The target is the DUF507 domain-containing protein from Nitrospirota, and the binder is a nanobody, a single antibody domain of 115 residues. Each chain is numbered straight through from its first residue.

Target sequence: MRLAKERVHHMAESVIARLHELGYLEVTGDRKALRDSLEQTMTEELAVEDRLNAEVRRMMQPYERQIEQGQVDYQKMFTMIKQKLVRERGIIL
Starting binder sequence: QVQLQESGGGLVQAGGSLRLSCAVSGIAVRSIIMYWYRQAPGKQRELVAIIIDEDDTFYADSAKGRFTISRDNTKNTVYLQMDNLKPEDTAVYYCNAPYRDRDYWGQGTQVTVSS

A model of the two together, with the target as the first chain:
Amino acid sequence: MRLAKERVHHMAESVIARLHELGYLEVTGDRKALRDSLEQTMTEELAVEDRLNAEVRRMMQPYERQIEQGQVDYQKMFTMIKQKLVRERGIIL
Amino acid sequence: QVQLQESGGGLVQAGGSLRLSCAVSGIAVRSIIMYWYRQAPGKQRELVAIIIDEDDTFYADSAKGRFTISRDNTKNTVYLQMDNLKPEDTAVYYCNAPYRDRDYWGQGTQVTVSS
């Protein structure tokens, strides 16, 4: 995950508080449950890129020897594979 | 669901050629990255070739200059053209497609190169 759980928790609290302050949100139920639900949603969205990066790293494993020998630029290959997957799968980063 | 099926293996004399095919169903080949591996008896499976896109291919040292990976988006098939075959190329050849959280493999096709 790109962000620590504490930061995502704080962000969810801040969004709810700000929306309530501005009059766009009325919390009539369990405030903790609303906050937990928002935090879970934010965590899932932020994890998309982390899962993609992990997938690309796994695909890079067959190249390990060639990278160590200087025959393949790791960053260039990583970027090329990642961009292909983003394009072909319609991923929003 | 994604399925891979290899074909085109067989017995060939040293110096000869074979073309392997990997028929893909369940997903468009243009949307994935395809690998060819091979495994000789008693040895670890080794990478042979990778196709990321038509102009973005990679070959193991043992395959460079002799093997060519390609794809046909219309037939949804990936190929491995193997030229100037040597007895050390004898192995079961597998196509492989990592996709999302899954790793798809064909059943393999035997290539035997006689001296």
């Amino acid at each position: 995950m790109r962000l620590a759980k504490e930061r995502v928790h704080h962000m969810a609290e801040s969004v709810i508080a700000r929306l309530h302050e501005l009059g766009y949100l009325e919390v009539t139920g369990d405030r903790k449950a609303l906050r937990d639900s928002l935090e879970q949603t934010m965590t899932e969205e932020l994890a998309v890129e982390d899962r993609l990066n992990a997938e690309v790293r796994r695909m890079m494993q067959p190249y390990e020897r060639q990278i160590e020998q200087g025959q393949v630029d790791y960053q260039k290959m990583f970027t090329m594979i990642k961009q292909k997957l983003v394009r072909e799968r319609g991923i929003i980063l | 669901q994604v399925q891979l099926q290899e074909s085109g293996g067989g017995l060939v004399q040293a110096g000869g050629s074979l073309r392997l095919s990997c028929a893909v169903s369940g997903i468009a080949v243009r949307s994935i990255i395809m690998y060819w591996y091979r495994q000789a008896p008693g040895k670890q499976r080794e990478l042979v070739a990778i196709i990321i896109d038509e102009d973005d291919t990679f070959y193991a040292d043992s395959a460079k200059g002799r093997f060519t990976i390609s794809r046909d988006n219309t037939k949804n098939t990936v190929y491995l053209q193997m030229d100037n075959l040597k007895p050390e190329d004898t192995a079961v050849y597998y196509c492989n497609a990592p996709y999302r959280d899954r790793d798809y493999w064909g059943q393999g096709t035997q290539v035997t190169v006689s001296s």

Every structure and every change in binding described here is the output of a computational model; none of it has been measured.

The first trial makes three substitutions in the starting design, D53W + F58V + Y99D. Asp53 and Phe58 lie in the second binding loop (CDR2) and Tyr99 in the third (CDR3). The model cannot settle how this design sits on the target, so no contacts can be assigned to the old residues. Swapping in D53W + F58V + Y99D is predicted to leave the binder a weaker binder of the target. The new side chains have no dependable placement either, so the contacts offer no explanation. The template remains the starting design.

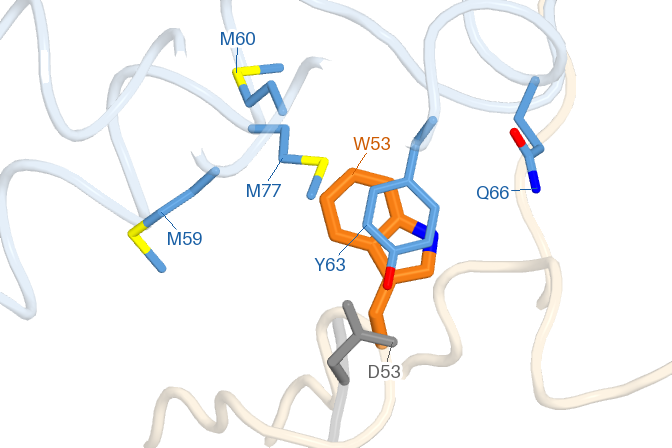
Close-up of D53W, with the old binder laid onto the new pose: old side chain gray, new one orange, and target residues including Met59, Tyr63 and Met77 blue. The close-ups each come from a single predicted structure, whose polar contacts are dashed; the discussion ignores those that don't recur across predictions.

The second trial makes one substitution in CDR3, P98I, exchanging a rigid proline for a branched, greasy isoleucine. Pro98 has no reliably placed partner on the target. If P98I is engineered into this binder, the target is expected to find it a looser partner. Ile98 gains no trustworthy contact, and the cause stays open. The template is unchanged.

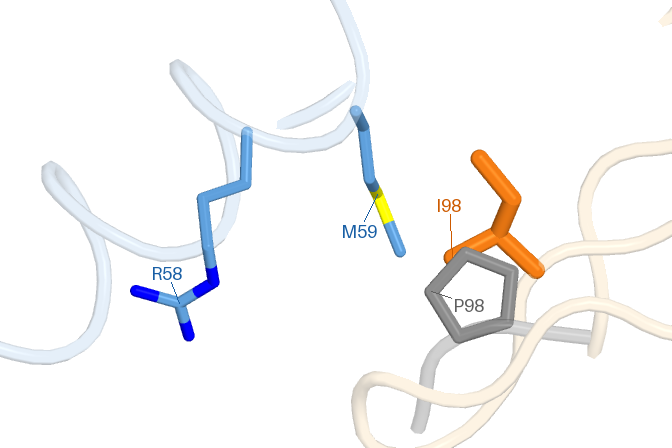
Close-up of P98I, with the target's Arg58 and Met59 drawn.

The third trial pairs S31G, in the first binding loop (CDR1), with Y99W in CDR3. One removes a small polar side chain; the other enlarges an aromatic one. Neither old residue has an assigned contact. The binder bearing S31G + Y99W is predicted to engage the target less tightly than the running best does. Gly31 and Trp99 are no better placed than their predecessors, so nothing at the interface accounts for the loss. The template stands.

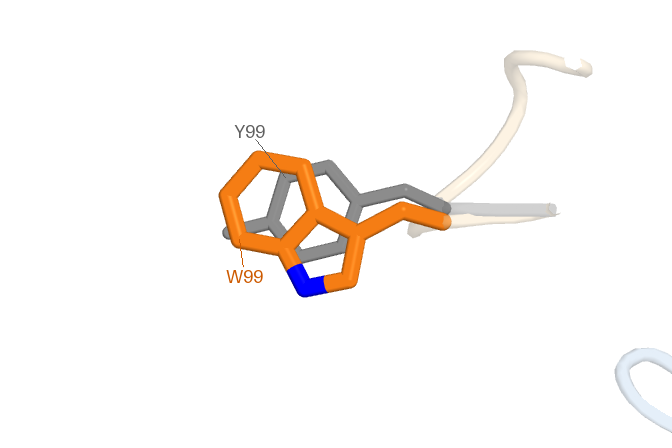
Close-up of Y99W, with the old binder laid onto the new pose; no target residue is close enough to be drawn.

The fourth trial combines R30H in CDR1 with I50R in CDR2, softening one positive charge and introducing another. Again, the model gives neither old residue a dependable partner. Assuming the binder acquires R30H + I50R, the complex with the target is predicted to be less stable. With no settled position for His30 or Arg50, the two effects cannot be separated or explained. The template is still the starting design.

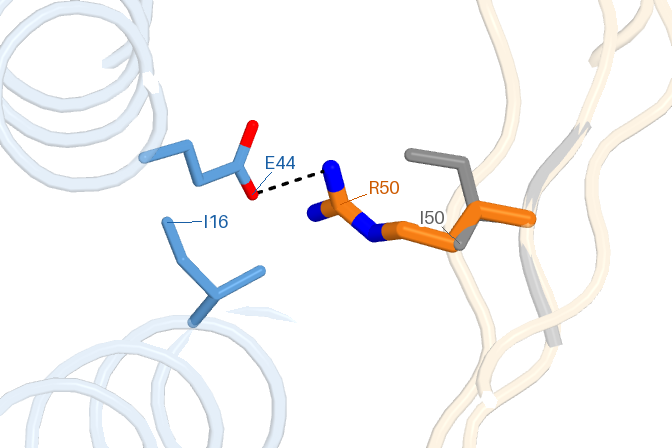
Close-up of I50R, with the old binder laid onto the new pose and the target's Ile16 and Glu44 drawn.

The fifth trial changes one CDR3 residue, D103V, replacing a negative charge with a compact hydrophobic side chain. Asp103 has no assigned contact beforehand. Probably, D103V leaves the binder binding the target far more tightly, by the model's estimate. The binder now settles into a defined position, with Val103 lightly touching the target's Tyr63. A likely reason is that a charged side chain is poorly suited to a place beside an aromatic ring, where valine is at home. D103V is carried forward.

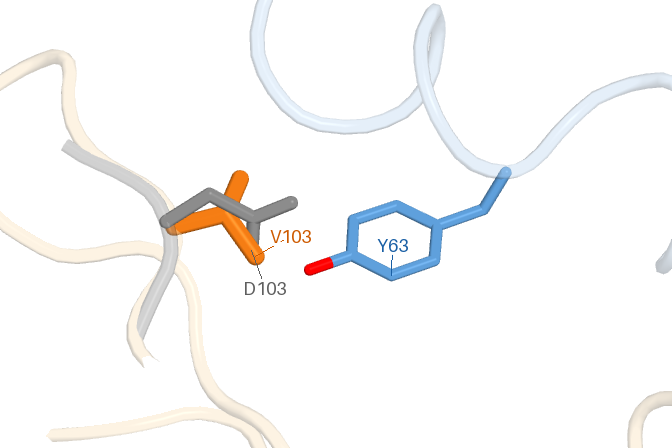
Close-up of D103V, with the old binder laid onto the new pose and the target's Tyr63 drawn.

The sixth trial makes three substitutions in the new template, S31N + I33F + D56N. In CDR1, Ser31 grazes the target's Lys84 and Glu88, while Ile33 packs against Ile81. In CDR2, Asp56 rests against Met80. Swapping in S31N + I33F + D56N is predicted to leave the binder a far weaker binder of the target. The defined pose disappears, and all three contacts go with it. The bulkier Phe33 may fit poorly where isoleucine sat, but the trial does not isolate it. None of the three is kept.

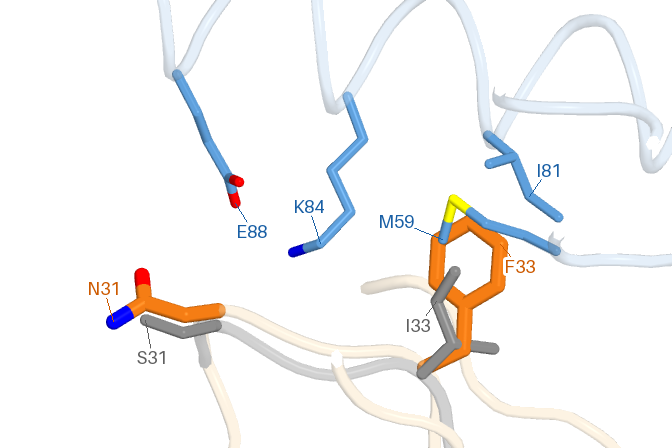
Close-up of I33F and S31N, with the variant laid onto the earlier design's pose and the target's Met59, Ile81, Lys84 and Glu88 drawn.

The seventh trial joins R30E in CDR1 to F58L in CDR2. Arg30 makes a hydrogen bond to the target's Lys84 through its backbone, and Phe58 packs on Val72, Lys76, Met77 and Met80. If R30E + F58L is engineered into this binder, the target is expected to find it a tighter partner. Glu30 keeps the backbone bond, Leu58 covers the same four residues, and the binder's Asp56 gains a salt bridge with Arg87. Replacing a positive charge with a negative one near Lys84 may help, though the share owed to each substitution is unknown. Both enter the template.

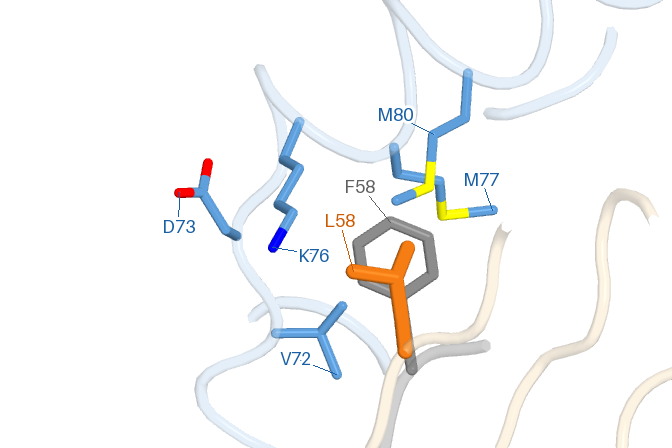
Close-up of F58L, with the target's Val72, Lys76, Met77 and Met80 among the residues drawn.

The eighth trial tests D56N alone. Asp56 packs on the target's Met80 and pairs its negative charge with Arg87. The binder bearing D56N is predicted to engage the target less tightly than the running best does. Asn56 still lies against Met80, but the salt bridge is gone; nearby, the binder's Ile52 loses its packing on Met77 and its backbone hydrogen bond to Lys84. Asparagine is similar in size but uncharged, so the lost charge pairing is the likeliest cause. The template keeps Asp56.

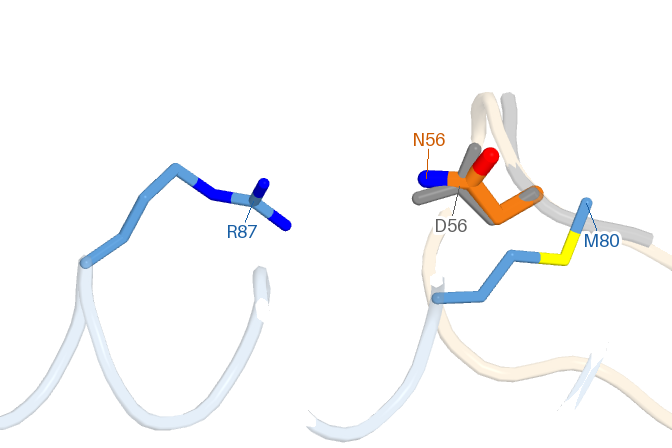
Close-up of D56N, with the target's Met80 and Arg87 drawn.

The ninth trial is S31K, which puts a long, positively charged side chain in CDR1. Ser31 only skims the target's Lys84 and Glu88. Assuming the binder acquires S31K, the complex with the target is predicted to be about as stable as before. Lys31 skims the same two residues. Because one is positive and the other negative, attraction and repulsion may roughly cancel. The substitution is not carried forward here.

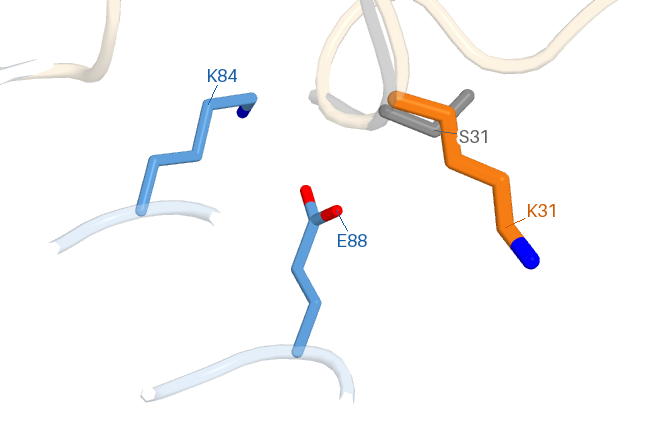
Close-up of S31K, with the target's Lys84 and Glu88 drawn.

The tenth trial makes three substitutions, D56A + L58Y + P98F. Asp56 packs on Met80 and holds Arg87 by charge; Leu58 covers Val72, Lys76, Met77 and Met80; Pro98 packs on Tyr63. Probably, D56A + L58Y + P98F leaves the binder binding the target about as tightly, the model suggests. Ala56 loses the salt bridge, and the binder's Ile33 loses its packing on Lys84. In return, the side chain of Tyr58 hydrogen-bonds to the backbone of Lys76, Phe98 reaches Met59 and Pro62 as well as Tyr63, and Val103 now packs on Pro62. The gains may offset the losses. The template is unchanged.

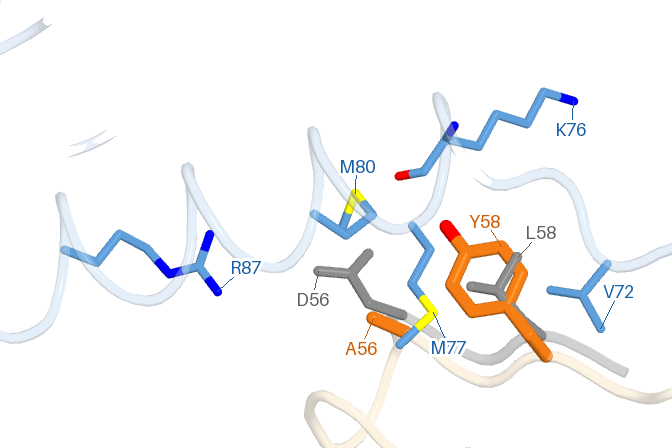
Close-up of L58Y and D56A, with the target's Val72, Lys76, Met77, Met80 and Arg87 drawn.

The eleventh trial is I32A, trimming a large hydrophobic side chain in CDR1. Ile32 makes only slight contact with the target's Lys84. Swapping in I32A is predicted to leave the binder about as good a binder of the target. Ala32 keeps that slight contact, although the neighboring Ile33 no longer packs on Lys84. A side chain so little engaged probably has little to lose by shrinking. The template still carries Ile32.

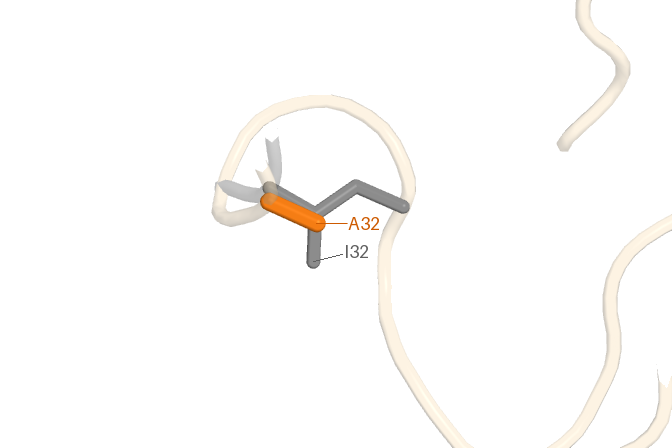
Close-up of I32A; no target residue is close enough to be drawn.

The twelfth trial brings together S31K + I32A + P98F. Ser31 and Ile32 touch the target only at their edges, at Lys84 and, for Ser31, Glu88 too; Pro98 packs on Tyr63. If S31K + I32A + P98F is engineered into this binder, the target is expected to find it a tighter partner. Lys31 and Ala32 keep their marginal contacts, while Phe98 packs on both Met59 and Tyr63 and Val103 adds Pro62. Ile33 gives up Lys84. Since S31K and I32A are each roughly neutral alone, the larger aromatic surface of Phe98 is the likelier source of the gain, though P98F is never tried alone. All three join the template.

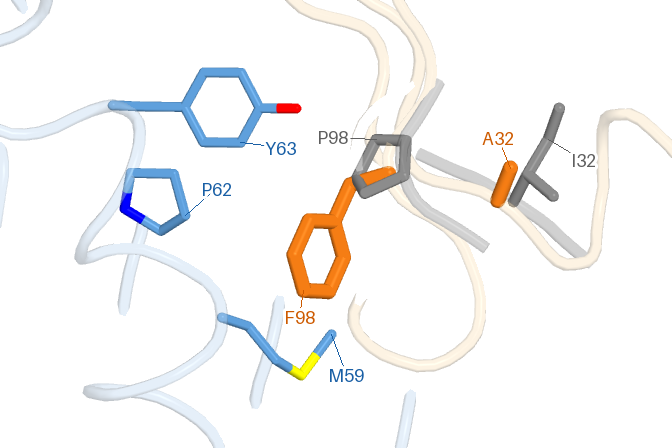
Close-up of P98F and I32A, with the target's Met59, Pro62 and Tyr63 drawn.

The thirteenth trial is I52L, an exchange of isomers in the middle of CDR2. Ile52 packs on the target's Met77, Met80, Ile81 and Lys84, and its backbone hydrogen-bonds to Lys84. The binder bearing I52L is predicted to engage the target far less tightly than the running best does. The model no longer finds a settled pose, so no contact of Leu52 can be relied on. Size and polarity are unchanged, which suggests that the shape of the side chain matters here. Ile52 stays.

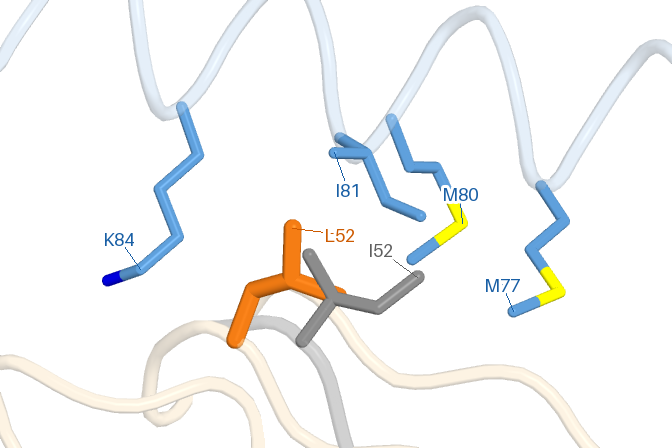
Close-up of I52L, with the target's Met77, Met80, Ile81 and Lys84 drawn.

The fourteenth trial combines Y35F + D56Y + Y59F. Tyr35, at the end of CDR1, packs on the target's Tyr63 and Met77; Asp56 packs on Met80 and pairs with Arg87; Tyr59 lightly meets Val72. Assuming the binder acquires Y35F + D56Y + Y59F, the complex with the target is predicted to be far less stable. Phe35 retains its packing, and Tyr56 spreads over Met80, Gln83 and Arg87 with a hydrogen bond to Gln83. Yet the charge pair is lost, Phe59 has no steady contact, and the binder's Asn96 stops packing on Tyr63. Lost polar groups may be to blame, but the trial cannot say which. The template is unchanged.

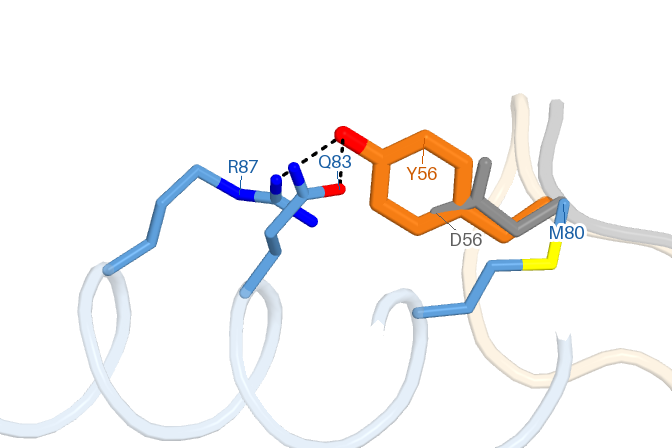
Close-up of D56Y, with the target's Met80, Gln83 and Arg87 drawn.

The fifteenth trial pairs Y35V with I52R. Tyr35 lies on the target's Tyr63 and Met77, and Ile52 on Met77, Met80, Ile81 and Lys84, with its backbone bond to Lys84. Probably, Y35V + I52R leaves the binder binding the target far less tightly, according to the model. Neither new residue has a dependable position. Placing arginine's positive charge near Lys84, among hydrophobic neighbors, is a plausible fault, but the loss of the aromatic ring at 35 is not separated from it. Neither substitution is kept.

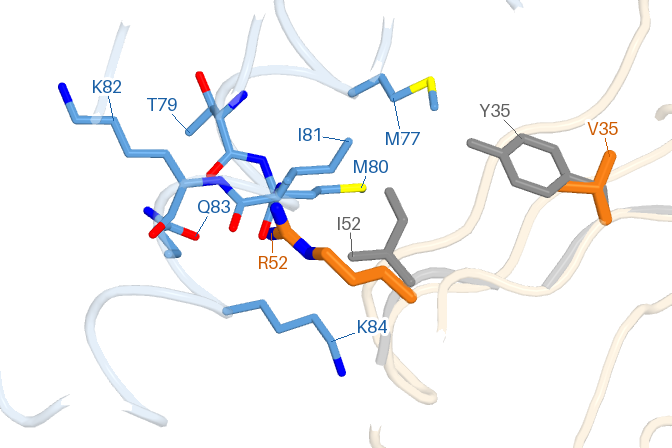
Close-up of I52R and Y35V, with the variant laid onto the earlier design's pose and target residues including Met77, Met80, Ile81 and Lys84 drawn.

The sixteenth trial is D56M, a long hydrophobic side chain in place of the acid that packs on Met80 and pairs with Arg87. Swapping in D56M is predicted to leave the binder about as good a binder of the target. Met56 packs on Met80 and Gln83. The binder's Asp53 now forms a salt bridge with Lys84 and Asp55 one with Arg87, while Ile52 loses Met77. Neighboring acids apparently make up for the missing charge. The template keeps Asp56.

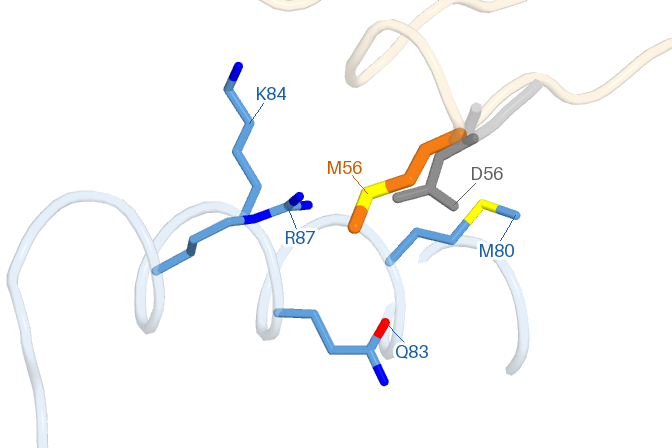
Close-up of D56M, with the target's Met80, Gln83, Lys84 and Arg87 drawn.

The seventeenth trial is T57Y, a much larger side chain in CDR2. Thr57 just reaches the target's Met80. If T57Y is engineered into this binder, the target is expected to find it a nearly unchanged partner. Tyr57 also just reaches Met80, so its added size probably points to little new contact. The template keeps Thr57.

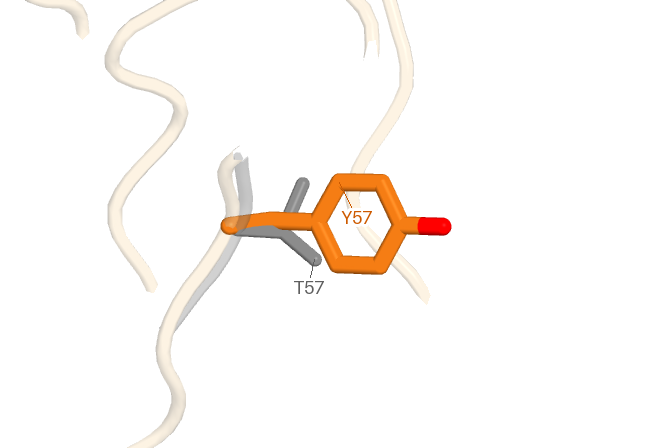
Close-up of T57Y; no target residue is close enough to be drawn.

The eighteenth trial joins L58F in CDR2 to V103I in CDR3. Leu58 packs on the target's Val72, Lys76, Met77 and Met80, and Val103 on Pro62 and Tyr63. The binder bearing L58F + V103I is predicted to engage the target far less tightly than the running best does. Phe58 and Ile103 touch exactly the same residues as before, so the contacts do not explain the drop. Both side chains are larger, and crowding is possible but unproven. The template is unchanged.

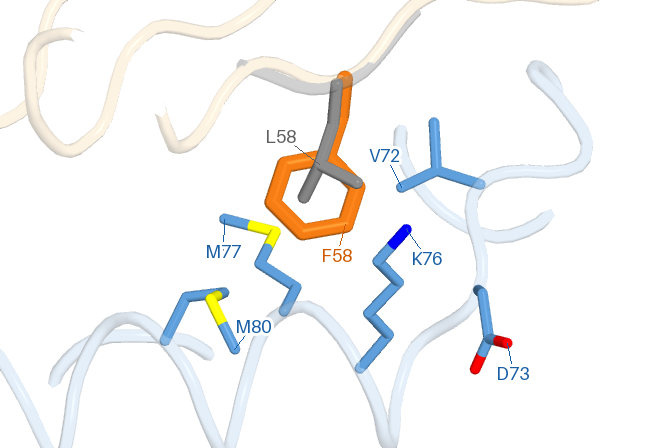
Close-up of L58F, with the target's Val72, Lys76, Met77 and Met80 among the residues drawn.

The nineteenth trial makes three substitutions, K31Q + Y35M + T57L. Lys31 grazes the target's Lys84 and Glu88, Tyr35 packs on Tyr63 and Met77, and Thr57 meets Met80 only slightly. Assuming the binder acquires K31Q + Y35M + T57L, the complex with the target is predicted to be far less stable. Gln31 and Leu57 keep their minor contacts, but Met35 loses Tyr63 and only grazes Met77. Ile52 also loses Met77, and Asn96 its hydrogen bond to Tyr63. New contacts with Lys84 and Gln69 do not compensate. Losing the aromatic ring at 35 is the likeliest cause, though it is not isolated. None of the three is kept.

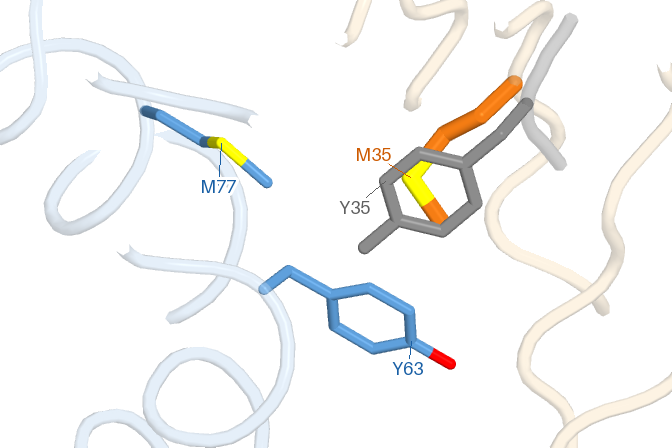
Close-up of Y35M, with the target's Tyr63 and Met77 drawn.

The best design is therefore the template set by the twelfth trial. It differs from the start by R30E, S31K, I32A, F58L, P98F and D103V, is predicted to bind far more tightly, and has a confidently modelled pose.

Final binder sequence: QVQLQESGGGLVQAGGSLRLSCAVSGIAVEKAIMYWYRQAPGKQRELVAIIIDEDDTLYADSAKGRFTISRDNTKNTVYLQMDNLKPEDTAVYYCNAFYRDRVYWGQGTQVTVSS

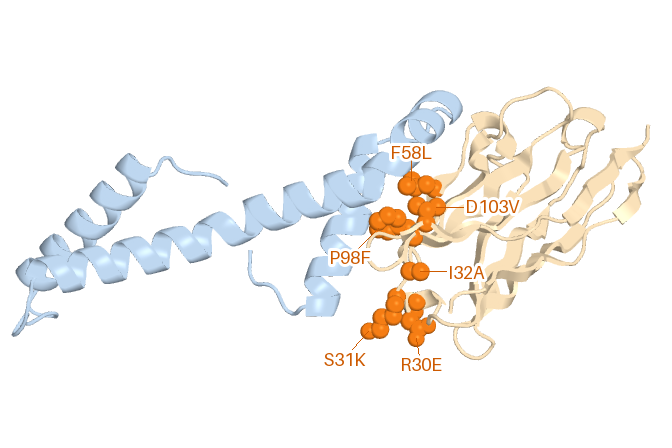
The whole final complex, with the target pale blue, the binder pale orange, and the side chains that differ from the start shown as orange spheres.

For this target, the predictions favor a binder that lays hydrophobic and aromatic side chains along a helical surface and sets acids against its basic edge. In CDR3, position 103 wants a compact hydrophobic residue against Pro62 and Tyr63: valine in place of aspartate brings the clearest single gain. Position 98 appears to reward a phenylalanine that reaches Met59 and Tyr63, though always in company with other substitutions.

In CDR2, position 52 is best left as isoleucine, since even leucine is heavily penalized. Position 58 suits leucine over Val72, Lys76, Met77 and Met80; tyrosine is tolerated in one combination, and the case against phenylalanine is suggestive only. At the end of CDR1, Tyr35 is worth keeping for Tyr63 and Met77, as every combination that replaces it fares far worse.

Around Lys84 and Arg87, negative charge is the better choice. Asp56 serves this role, and asparagine there is costly, but methionine is tolerated when nearby aspartates take over the pairing. Positions 31, 32 and 57 touch the target only lightly and leave room for change. What to avoid, on these predictions, is a buried charge beside Tyr63, a reshaped side chain at 52, and the loss of acids facing the basic edge without a replacement.